# Shaping an antibody Fv against a Lysobacter sigma factor domain

The starting design is an antibody Fv, a heavy and a light variable domain, set against a largely helical patch of its target, an RNA polymerase sigma factor 70 region 4 type 2 domain-containing protein from Lysobacter. Nothing here has been made or tested, and every structure and binding effect is a prediction.

Target sequence: MDKERIWSEFVAALDSLPPTTRAVFLLHRLFDANFEDIERTTGVRMEACSRHLDVARRAMFDAAQRQSRASQDDSPQDPMR

Starting design: VH: QVQLVQSGGGVVQPGRSLKLSCLASGYTFTDKRMNWVKQRPGRGLEWIGRINLGIGTVHYNQDFKDRFTISRDKSKNTLYLQMNSLRPEDTAVYYCARSELFFIVDWGQGTLVTVSS VL: DIQMTQSPSTLSASVGDRVTITCKASENVFILLSWYQQKPGKAPKLLIYGASSLQTGVPSRFSGSGSGTDFTLTISSLQPDDFATYYCGQDLDYPVTFGQGTKVEVK

Structure prediction before any mutation:
């Protein structure tokens, strides 16, 4: 149950990413694969793995900013609704 | 119910080595990601590294990688911290800890290592 | 490395007080932020994971909020059992890092 909330947040944050970038992030950060294992498993070159991780972190930054803005909004409506 | 029982600490002279042990029990089908964390007296927490007990991959804090090695024995459900070339600043309590997703959840009782002349 | 900075370093409070501790990350950590309680001679204990989720067995007077870089731990009504040191920790990027700690002590 609590794992469902965390997974839901990841899905929402990573939704805009290419499937390859999501896979590289999850394999490395959650499943502890090193870049050699990722290349062997997915075909993504080792040198590209760092770029995929950077892209994923940026998407999570954008998601965090949306959540932070939403949690600070005491108004029932923002101007753009 | 996960339980982490630590052993192997003690008092040693500078330049010596120690190997710490952490016996994990109560695993059912949970995450196999284990950590070592250092806490100097009166100080905060420093992450040493993480091992995946299943596949053996280790990720280190670079500050520790030159002198400390994390390993495991799958048949004994035990993880180890090998500490070499010990210095007085290595005097600390060392914790093994289990992660679930991206969160350290269960902690061992801690093992005191004292490095002094 | 992502640096985690807690405020305040020490906090004096009375039973019944509302206590607020902040944790600021030098870089985005998303929601991959945990709060720990530690008493002298004991291992840290997980209170909050995922920035705001309460760990099983933790009293409901504890709550967490925030996302990205700014996080807060709140104790709504401080109890005698809550005098301890509190740490935040992030696990978005290696190395895993912790705040320097906030000691909550008797006023």
């Amino acid at each position: 149950m609590d794992k469902e909330r965390i997974w839901s947040e990841f899905v929402a944050a990573l939704d805009s990413l290419p499937p390859t970038t999501r896979a590289v992030f999850l394999l490395h950060r959650l499943f502890d694969a090193n870049f050699e294992d990722i290349e062997r498993t997915t075909g993504v070159r080792m040198e590209a793995c760092s770029r995929h991780l950077d892209v994923a972190r940026r998407a999570m930054f954008d998601a965090a900013q949306r959540q932070s803005r939403a949690s600070q909004d005491d108004s029932p409506q923002d101007p753009m609704r | 119910q996960v339980q982490l029982v630590q052993s192997g600490g003690g008092v040693v002279q500078p330049g010596r080595s120690l190997k710490l042990s952490c016996l994990a029990s109560g695993y059912t089908f949970t995450d196999k990601r284990m950590n070592w964390v250092k806490q100097r007296p009166g100080r905060g927490l420093e992450w040493i590294g993480r091992i995946n007990l299943g596949i053996g991959t280790v990720h280190y804090n670079q500050d520790f990688k030159d002198r400390f090695t994390i390993s495991r024995d799958k048949s004994k459900n035990t993880l180890y911290l090998q500490m070499n070339s010990l210095r007085p600043e290595d005097t600390a309590v060392y914790y093994c800890a289990r992660s679930e997703l991206f969160f350290i959840v269960d902690w061992g009782q801690g093992t005191l290592v004292t490095v002094s002349s | 490395d992502i640096q985690m900075t807690q405020s305040p370093s020490t906090l004096s409070a009375s039973v019944g007080d509302r206590v607020t501790i902040t944790c600021k990350a030098s870089e985005n950590v998303f929601i991959l932020l945990s709060w720990y309680q530690q008493k002298p001679g004991k291992a840290p204990k997980l209170l909050i994971y995922g920035a705001s989720s309460l760990q099983t067995g933790v009293p409901s007077r504890f709550s967490g909020s925030g996302s990205g870089t700014d996080f807060t731990l709140t104790i709504s009504s401080l109890q005698p059992d809550d005098f301890a040191t509190y740490y935040c920790g992030q696990d978005l990027d290696y190395p895993v890092t912790f705040g320097q700690g906030t000691k909550v002590e008797v006023k």

Residues are numbered sequentially along each chain, not by an antibody numbering scheme.

The heavy chain gathers R33, N52 and T57 around target D32, while its CDR-H3 lays L101, F102 and F103 against a hydrophobic surface formed by target I6, F10 and L30. Light CDR-L1 rests on target E9, F10, A13, M60 and F61. Light Y49 and CDR-L2 meet the target's N-terminal end, and CDR-L3 forms salt bridges from light D91 to target R29 and from light D93 to target R57.

## Round 1: light Y49W/S52G/L92Q

Light Y49, a framework residue, packs on target D2 and I6. Light S52 hydrogen-bonds to target R5, as the backbone of light L92 does to target R29. Is the Y49W/S52G/L92Q variant predicted to retain less affinity than the starting design?

Result: Yes, it is predicted to retain less. Light W49 spreads over target M1, D2, K3 and I6, and light Q92 reaches target R57, but both hydrogen bonds disappear. Their loss may outweigh the added packing. The starting design stays.

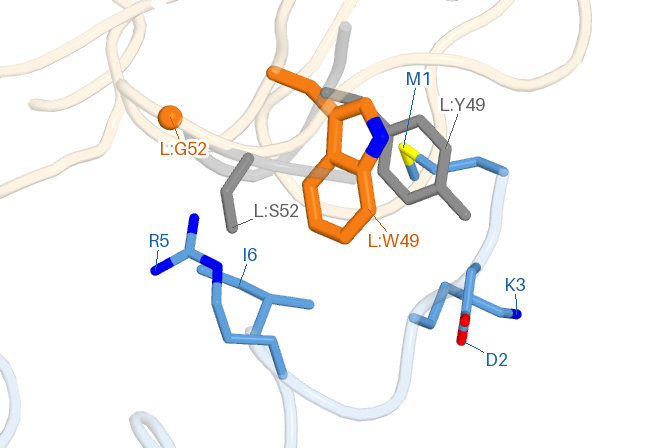
Light Y49W and S52G beside target M1, D2, K3, R5 and I6, with old side chains gray, new ones orange and target residues blue. Here and below, any dashes link polar atoms that lie close in one sampled model; only those that persist from model to model count as bonds in the text.

## Round 2: light L32A/L92F

Light L32 packs on target F10, and light L92 touches target R29 through its backbone hydrogen bond. Would L32A/L92F be expected to mature affinity?

Result: Yes, predicted affinity improves. Light F92 keeps the hydrogen bond and adds packing on target F25, R57 and M60, while light A32 hardly reaches target F10. The ring probably covers hydrophobic surface that leucine leaves open, though neither mutation is tried alone. Both carry forward in the best design so far.

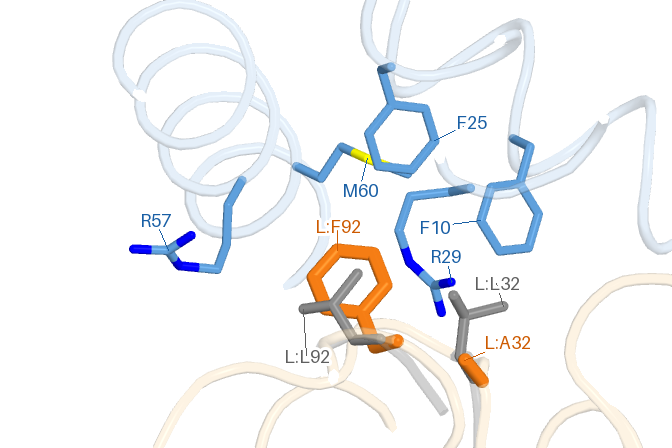
Light L92F and L32A with target F10, F25, R29, R57 and M60.

## Round 3: light N28W

Light N28, in CDR-L1, rests on target F61. Following N28W, how does predicted binding compare with the best design so far?

Result: It is predicted to bind comparably. The tryptophan covers target M60, F61 and A64, but light F30 lets go of target M60 and A64, so one residue may simply be taking over from its neighbour. The mutation is not kept.

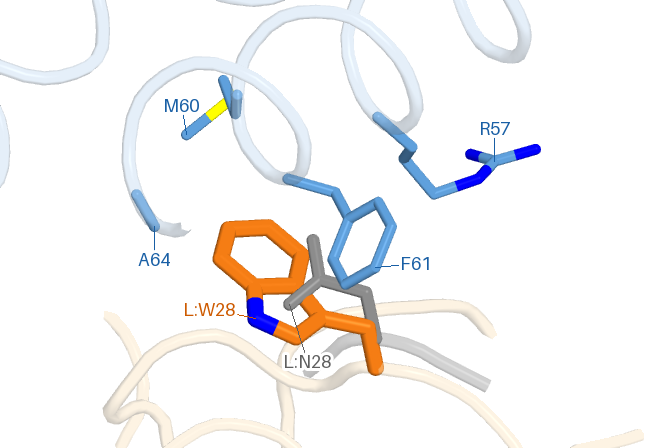
Light N28W with target R57, M60, F61 and A64.

## Round 4: heavy N52L, light Y49Q

Heavy N52 hydrogen-bonds to target D32. Light Y49 now packs on target M1, D2 and I6 and hydrogen-bonds to the D2 backbone. Is the variant with heavy N52L and light Y49Q expected to retain less affinity than the best design so far?

Result: Yes, far less is predicted, and the modelled pose is too uncertain to read contacts from. Leucine cannot hydrogen-bond to a carboxylate, and glutamine lacks a ring for packing, so either change could be responsible. Both are dropped.

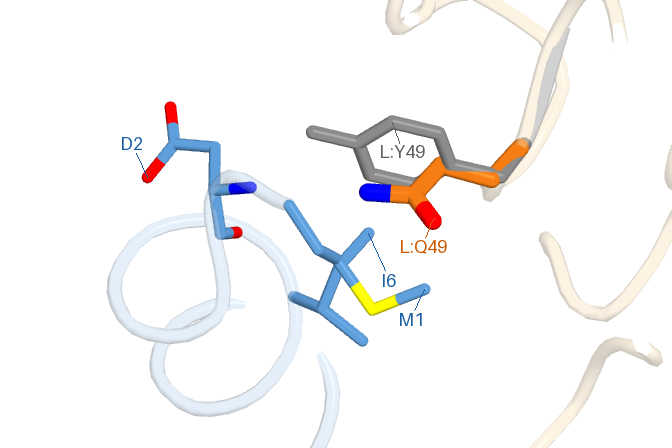
Light Y49Q near target M1, D2 and I6, with the variant laid onto the earlier design's pose.

## Round 5: light Y49N/S53Y/D91K

Light Y49 lies on target M1, D2 and I6, light S53 hydrogen-bonds to target R5, and light D91 forms a salt bridge with target R29. Would Y49N/S53Y/D91K count as affinity-maturing in the prediction?

Result: No, predicted affinity erodes sharply, and the pose shifts. Light N49 finds no lasting contact, light Y53 moves to target K3, and light K91 puts a positive charge beside target R29. Repulsion in place of a salt bridge is a likely cost, on top of the lost contacts. None is kept.

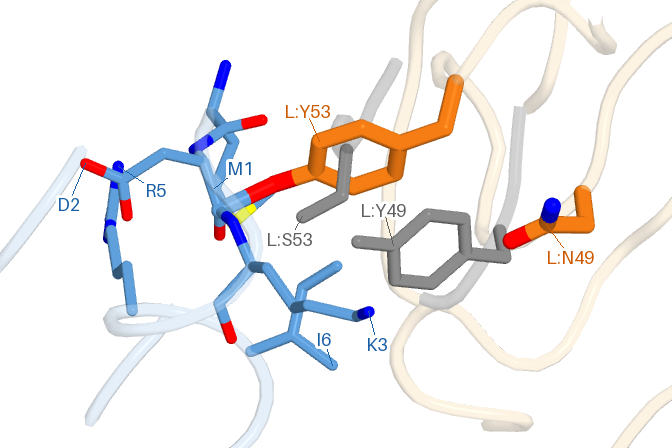
Light Y49N and S53Y with target M1, D2, K3, R5 and I6.

## Round 6: heavy H59R

Heavy H59, in CDR-H2, packs on target D32. After H59R, how does modelled binding compare with the best design so far?

Result: Modelled binding is about the same. The longer arginine hydrogen-bonds to target H28 and the backbone of target A33. Such bonds at the rim compete with water, which may explain why they bring no gain. Histidine stays.

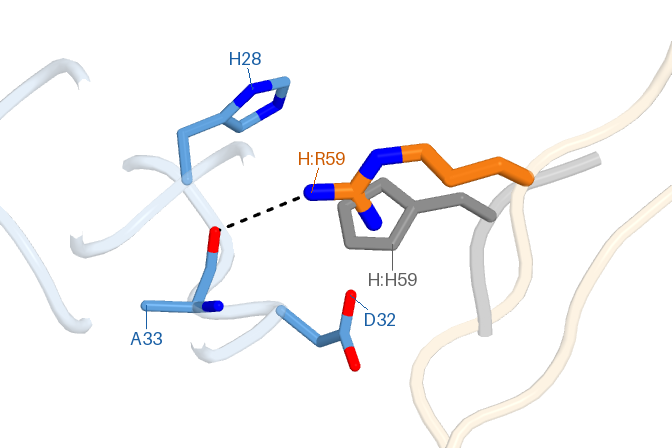
Heavy H59R with target H28, D32 and A33.

## Round 7: heavy H59G/L101V

Heavy H59 touches target D32, and heavy L101, in CDR-H3, packs on target I6. Is the H59G/L101V variant predicted to retain less affinity than the best design so far?

Result: Yes, it is predicted to retain much less. Heavy G59 makes no stable contact, heavy V101 touches target L30 instead of I6, and heavy F102 loses target F25 and L30. The shorter, branched valine may unsettle the loop's packing, although glycine could also loosen CDR-H2. Neither carries forward.

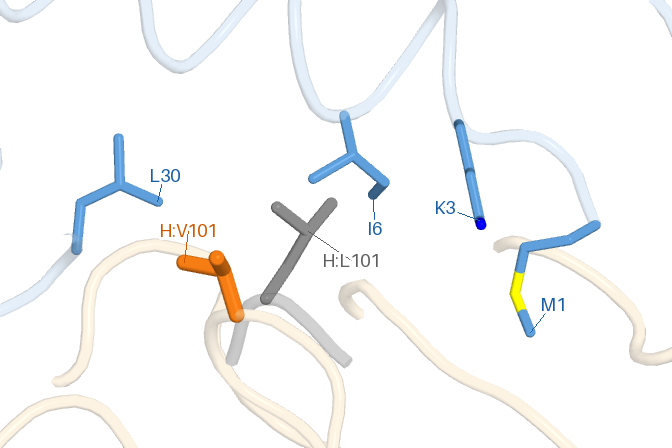
Heavy L101V with target M1, K3, I6 and L30.

## Round 8: heavy H59T, light N28W

Heavy H59 sits against target D32, and light N28 against target F61. Would heavy H59T with light N28W be expected to mature affinity?

Result: No, predicted affinity stays flat. Light W28 again spans target M60, F61 and A64, while heavy T59 has no consistent contact. Since the tryptophan alone is also neutral, the histidine's contact appears dispensable. The best design so far is unchanged.

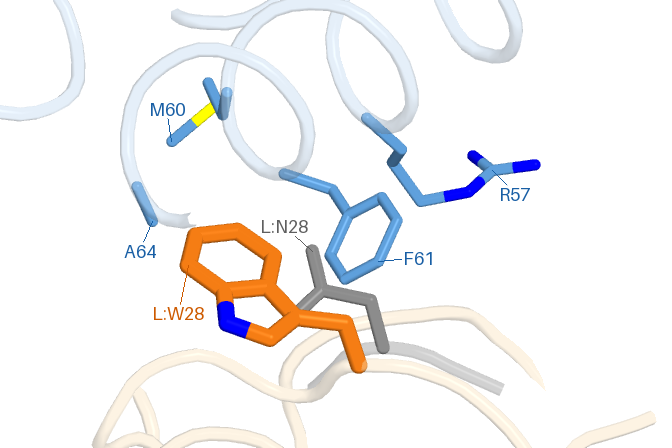
Light N28W beside target R57, M60, F61 and A64.

## Round 9: light D91W/D93E

Light D91 holds target R29 by a salt bridge and a backbone hydrogen bond, while light D93 now only grazes target R29 and R57. Following D91W/D93E, how does predicted binding compare with the best design so far?

Result: It is predicted to bind far worse, with no reliable pose. D93E preserves its charge, whereas D91W replaces the arginine's acidic partner with a bulky ring, making it the likelier cause. Both are discarded.

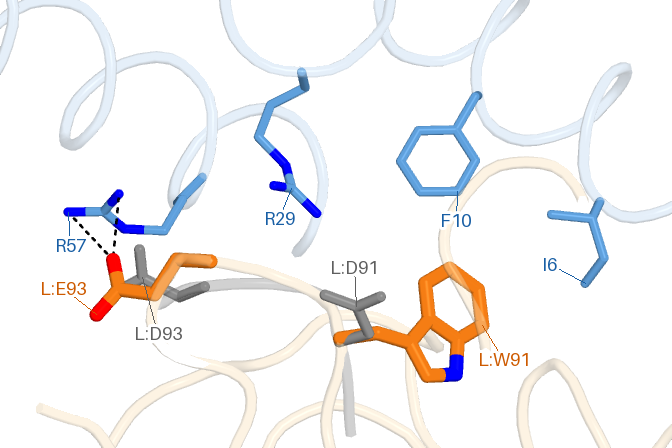
Light D91W and D93E with target I6, F10, R29 and R57.

## Round 10: light E27Y/F30I/D93W

Light E27 and D93 each brush target R57, and light F30 lies across target E9, F10, A13, M60 and A64. Is the E27Y/F30I/D93W variant expected to retain less affinity than the best design so far?

Result: Yes, the predicted loss is large. Light Y27 packs on target F61 and light W93 on target R57 and M60, but light I30 misses target E9 and A64, and light F92 loses target R57. The smaller residue at light 30 may be costly, as may removing the acids near an arginine. None is kept.

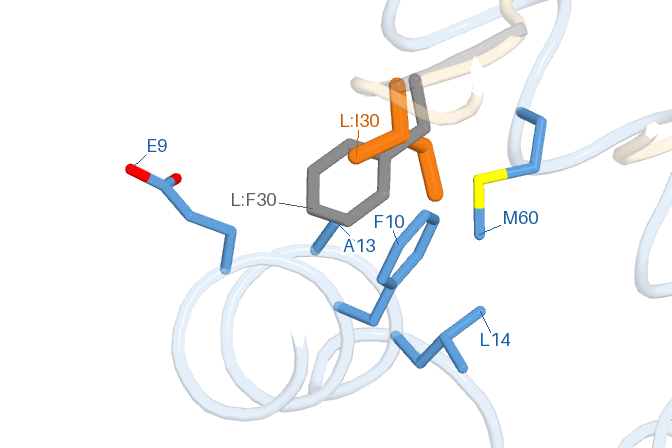
Light F30I with target E9, F10, A13, L14 and M60, with the old binder laid onto the new pose.

## Round 11: heavy I55A, light S52T

Heavy I55 makes only glancing contact with target F31 and D32, and light S52 hydrogen-bonds to target R5. Would heavy I55A with light S52T be predicted to mature affinity?

Result: No, predicted affinity erodes. Light T52 keeps the hydrogen bond, and heavy A55 falls out of regular contact. Changes this small do not explain the decline. Both are dropped.

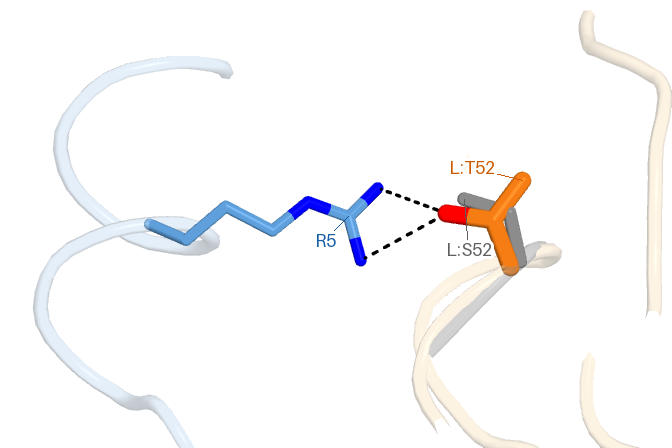
Light S52T with target R5.

## Round 12: heavy R33G, light Y49R

Heavy R33 forms a salt bridge with target D32 and hydrogen-bonds to the backbone of target R29. Light Y49 covers target M1, D2 and I6. With heavy R33G and light Y49R, how does modelled binding compare with the best design so far?

Result: Modelled binding is far worse, and no trustworthy pose emerges. Glycine cannot make the salt bridge, and light R49 would bring positive charge near target K3 and R5. Either could account for the loss, and neither is kept.

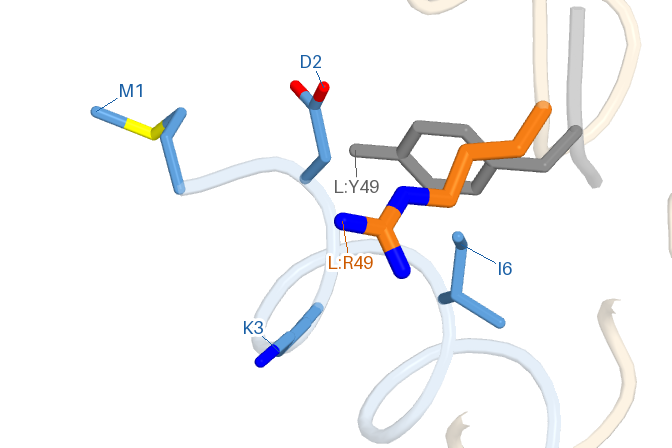
Light Y49R with target M1, D2, K3 and I6.

## Round 13: light Y49M/F92E

Light Y49 packs on target M1, D2 and I6, and light F92 on target F25, R57 and M60. Is the Y49M/F92E variant predicted to retain less affinity than the best design so far?

Result: Yes, it is predicted to retain far less, in a different pose. Light M49 touches only target I6. Light E92 gains a salt bridge with target R57 but gives up the packing. The new charge pair apparently cannot make up for the missing rings. Both rings stay.

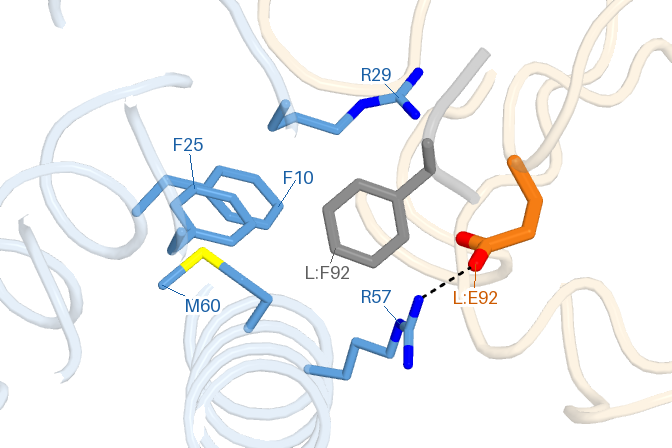
Light F92E with target F10, F25, R29, R57 and M60.

## Round 14: heavy F102Y

Heavy F102, in CDR-H3, nestles among target F10, F25, R29 and L30. Would F102Y be expected to mature affinity?

Result: No, predicted affinity falls steeply. The tyrosine keeps target F10 and R29 but loses F25 and L30, and heavy L101 comes off target I6. Only a hydroxyl has been added, which suggests a snug, nonpolar pocket with no room or partner for it. Phenylalanine stays.

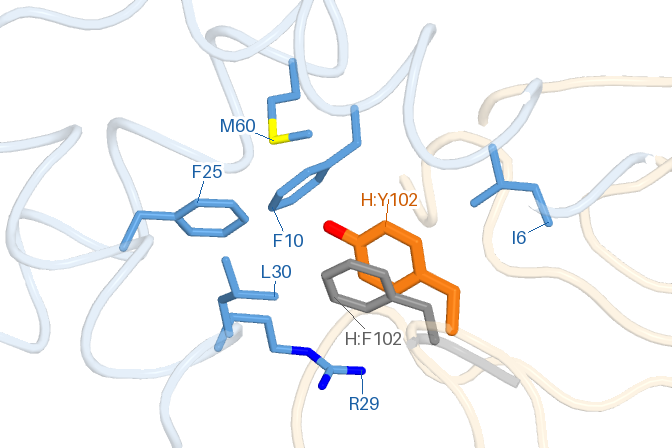
Heavy F102Y with target I6, F10, F25, R29, L30 and M60.

## Round 15: heavy I55N, light N28W/A32L

Heavy I55 skims target F31 and D32, light N28 rests on target F61, and light A32 scarcely meets target F10. Following heavy I55N and light N28W/A32L, how does predicted binding compare with the best design so far?

Result: It is predicted to bind better. Heavy N55 hydrogen-bonds to the backbone of target F31, light W28 covers target M60, F61 and A64, and the restored light L32 only grazes target F10. Because N28W alone is neutral, the new hydrogen bond is a plausible contributor, but its share cannot be separated. All three carry forward.

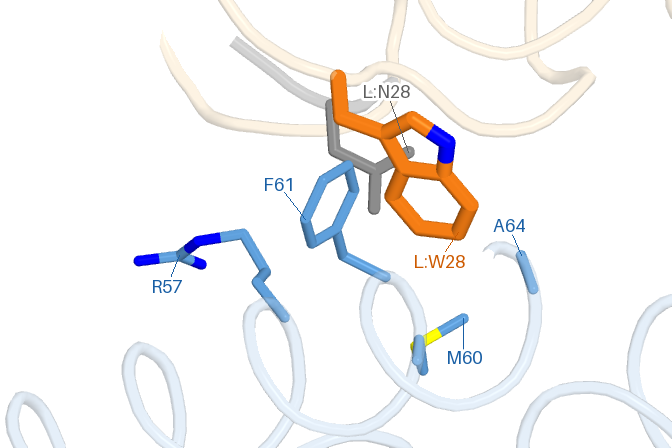
Light N28W near target R57, M60, F61 and A64.

## Round 16: heavy R33Y, light F30M/I31S

Heavy R33 engages target D32 and the backbone of target R29. Light F30 packs on target E9, F10, A13 and M60, and light I31 on target E9. Is the variant with heavy R33Y and light F30M/I31S expected to retain less affinity than the best design so far?

Result: Yes, it is expected to retain less. Heavy Y33 hydrogen-bonds to target D32 and light S31 to target E9, while light M30 reaches only target E9 and F10. These hydrogen bonds probably fall short of the lost salt bridge and packing. None is kept.

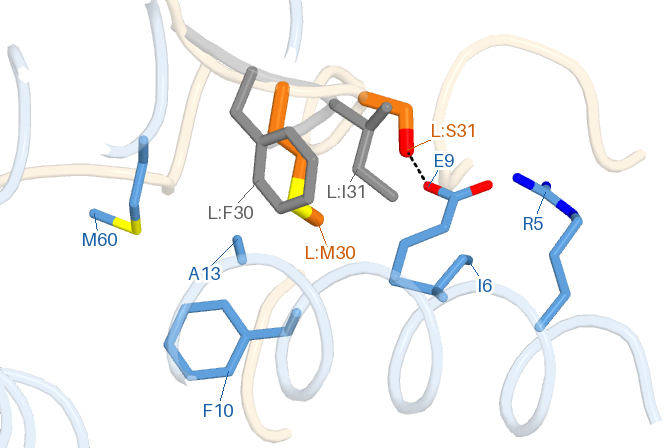
Light F30M and I31S with target R5, I6, E9, F10, A13 and M60.

## Round 17: light L32F

Light L32 sits at the edge of contact with target F10. Would L32F be predicted to mature affinity?

Result: Yes, predicted affinity rises, and the mutation is kept. Light F32 packs on target F10, although light F30 slips off target M60. The larger ring probably closes a gap that both alanine and leucine leave. As the only mutation, it can take the credit.

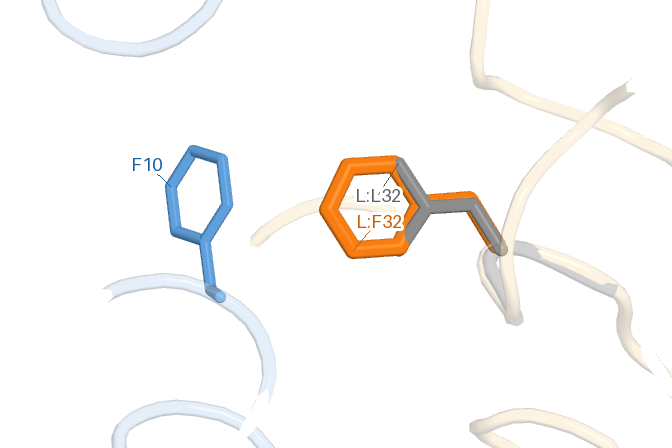
Light L32F with target F10.

## The final design

The best design overall carries heavy I55N and light N28W/L32F/L92F. It is predicted to bind far better than the starting design, with a confidently modelled interface.

Final design: VH: QVQLVQSGGGVVQPGRSLKLSCLASGYTFTDKRMNWVKQRPGRGLEWIGRINLGNGTVHYNQDFKDRFTISRDKSKNTLYLQMNSLRPEDTAVYYCARSELFFIVDWGQGTLVTVSS VL: DIQMTQSPSTLSASVGDRVTITCKASEWVFIFLSWYQQKPGKAPKLLIYGASSLQTGVPSRFSGSGSGTDFTLTISSLQPDDFATYYCGQDFDYPVTFGQGTKVEVK

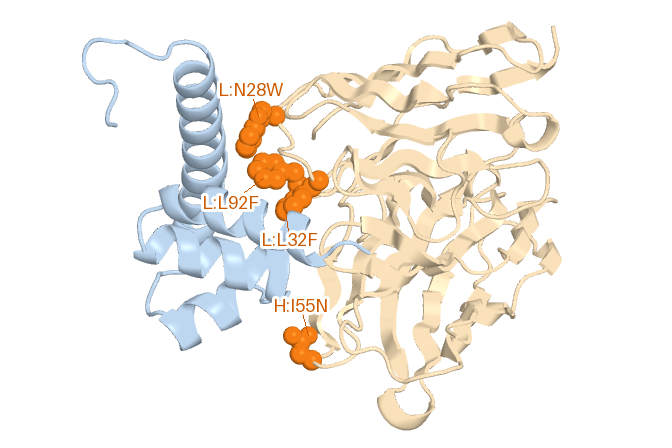
The whole final complex, with the target pale blue, the binder pale orange and side chains that differ from the start as orange spheres.

## What this target wants from a binder

The predictions favor aromatic packing around target F10 and its hydrophobic neighbours. The clearest evidence comes from single mutations: phenylalanine beats leucine at light 32 and far outdoes tyrosine at heavy 102. Combined mutations also point to phenylalanine at light 92 and light 30, leucine at heavy 101, and tyrosine at light 49 over the target's N-terminus. Every variant replacing that tyrosine fares worse, though always alongside other changes.

Around this core, the predictions favor matched polar partners: aspartate at light 91 for target R29, arginine at heavy 33 and asparagine at heavy 52 for target D32, and possibly asparagine at heavy 55 for the target F31 backbone. The rim is more forgiving. Heavy 59 accepts arginine or threonine, and tryptophan at light 28 fits without improving predicted affinity on its own.

They disfavor adding a hydroxyl at heavy 102, shrinking the hydrophobic side chains of the core, trading rings for polar or charged groups, and removing or reversing the charges that pair with target R29 and D32.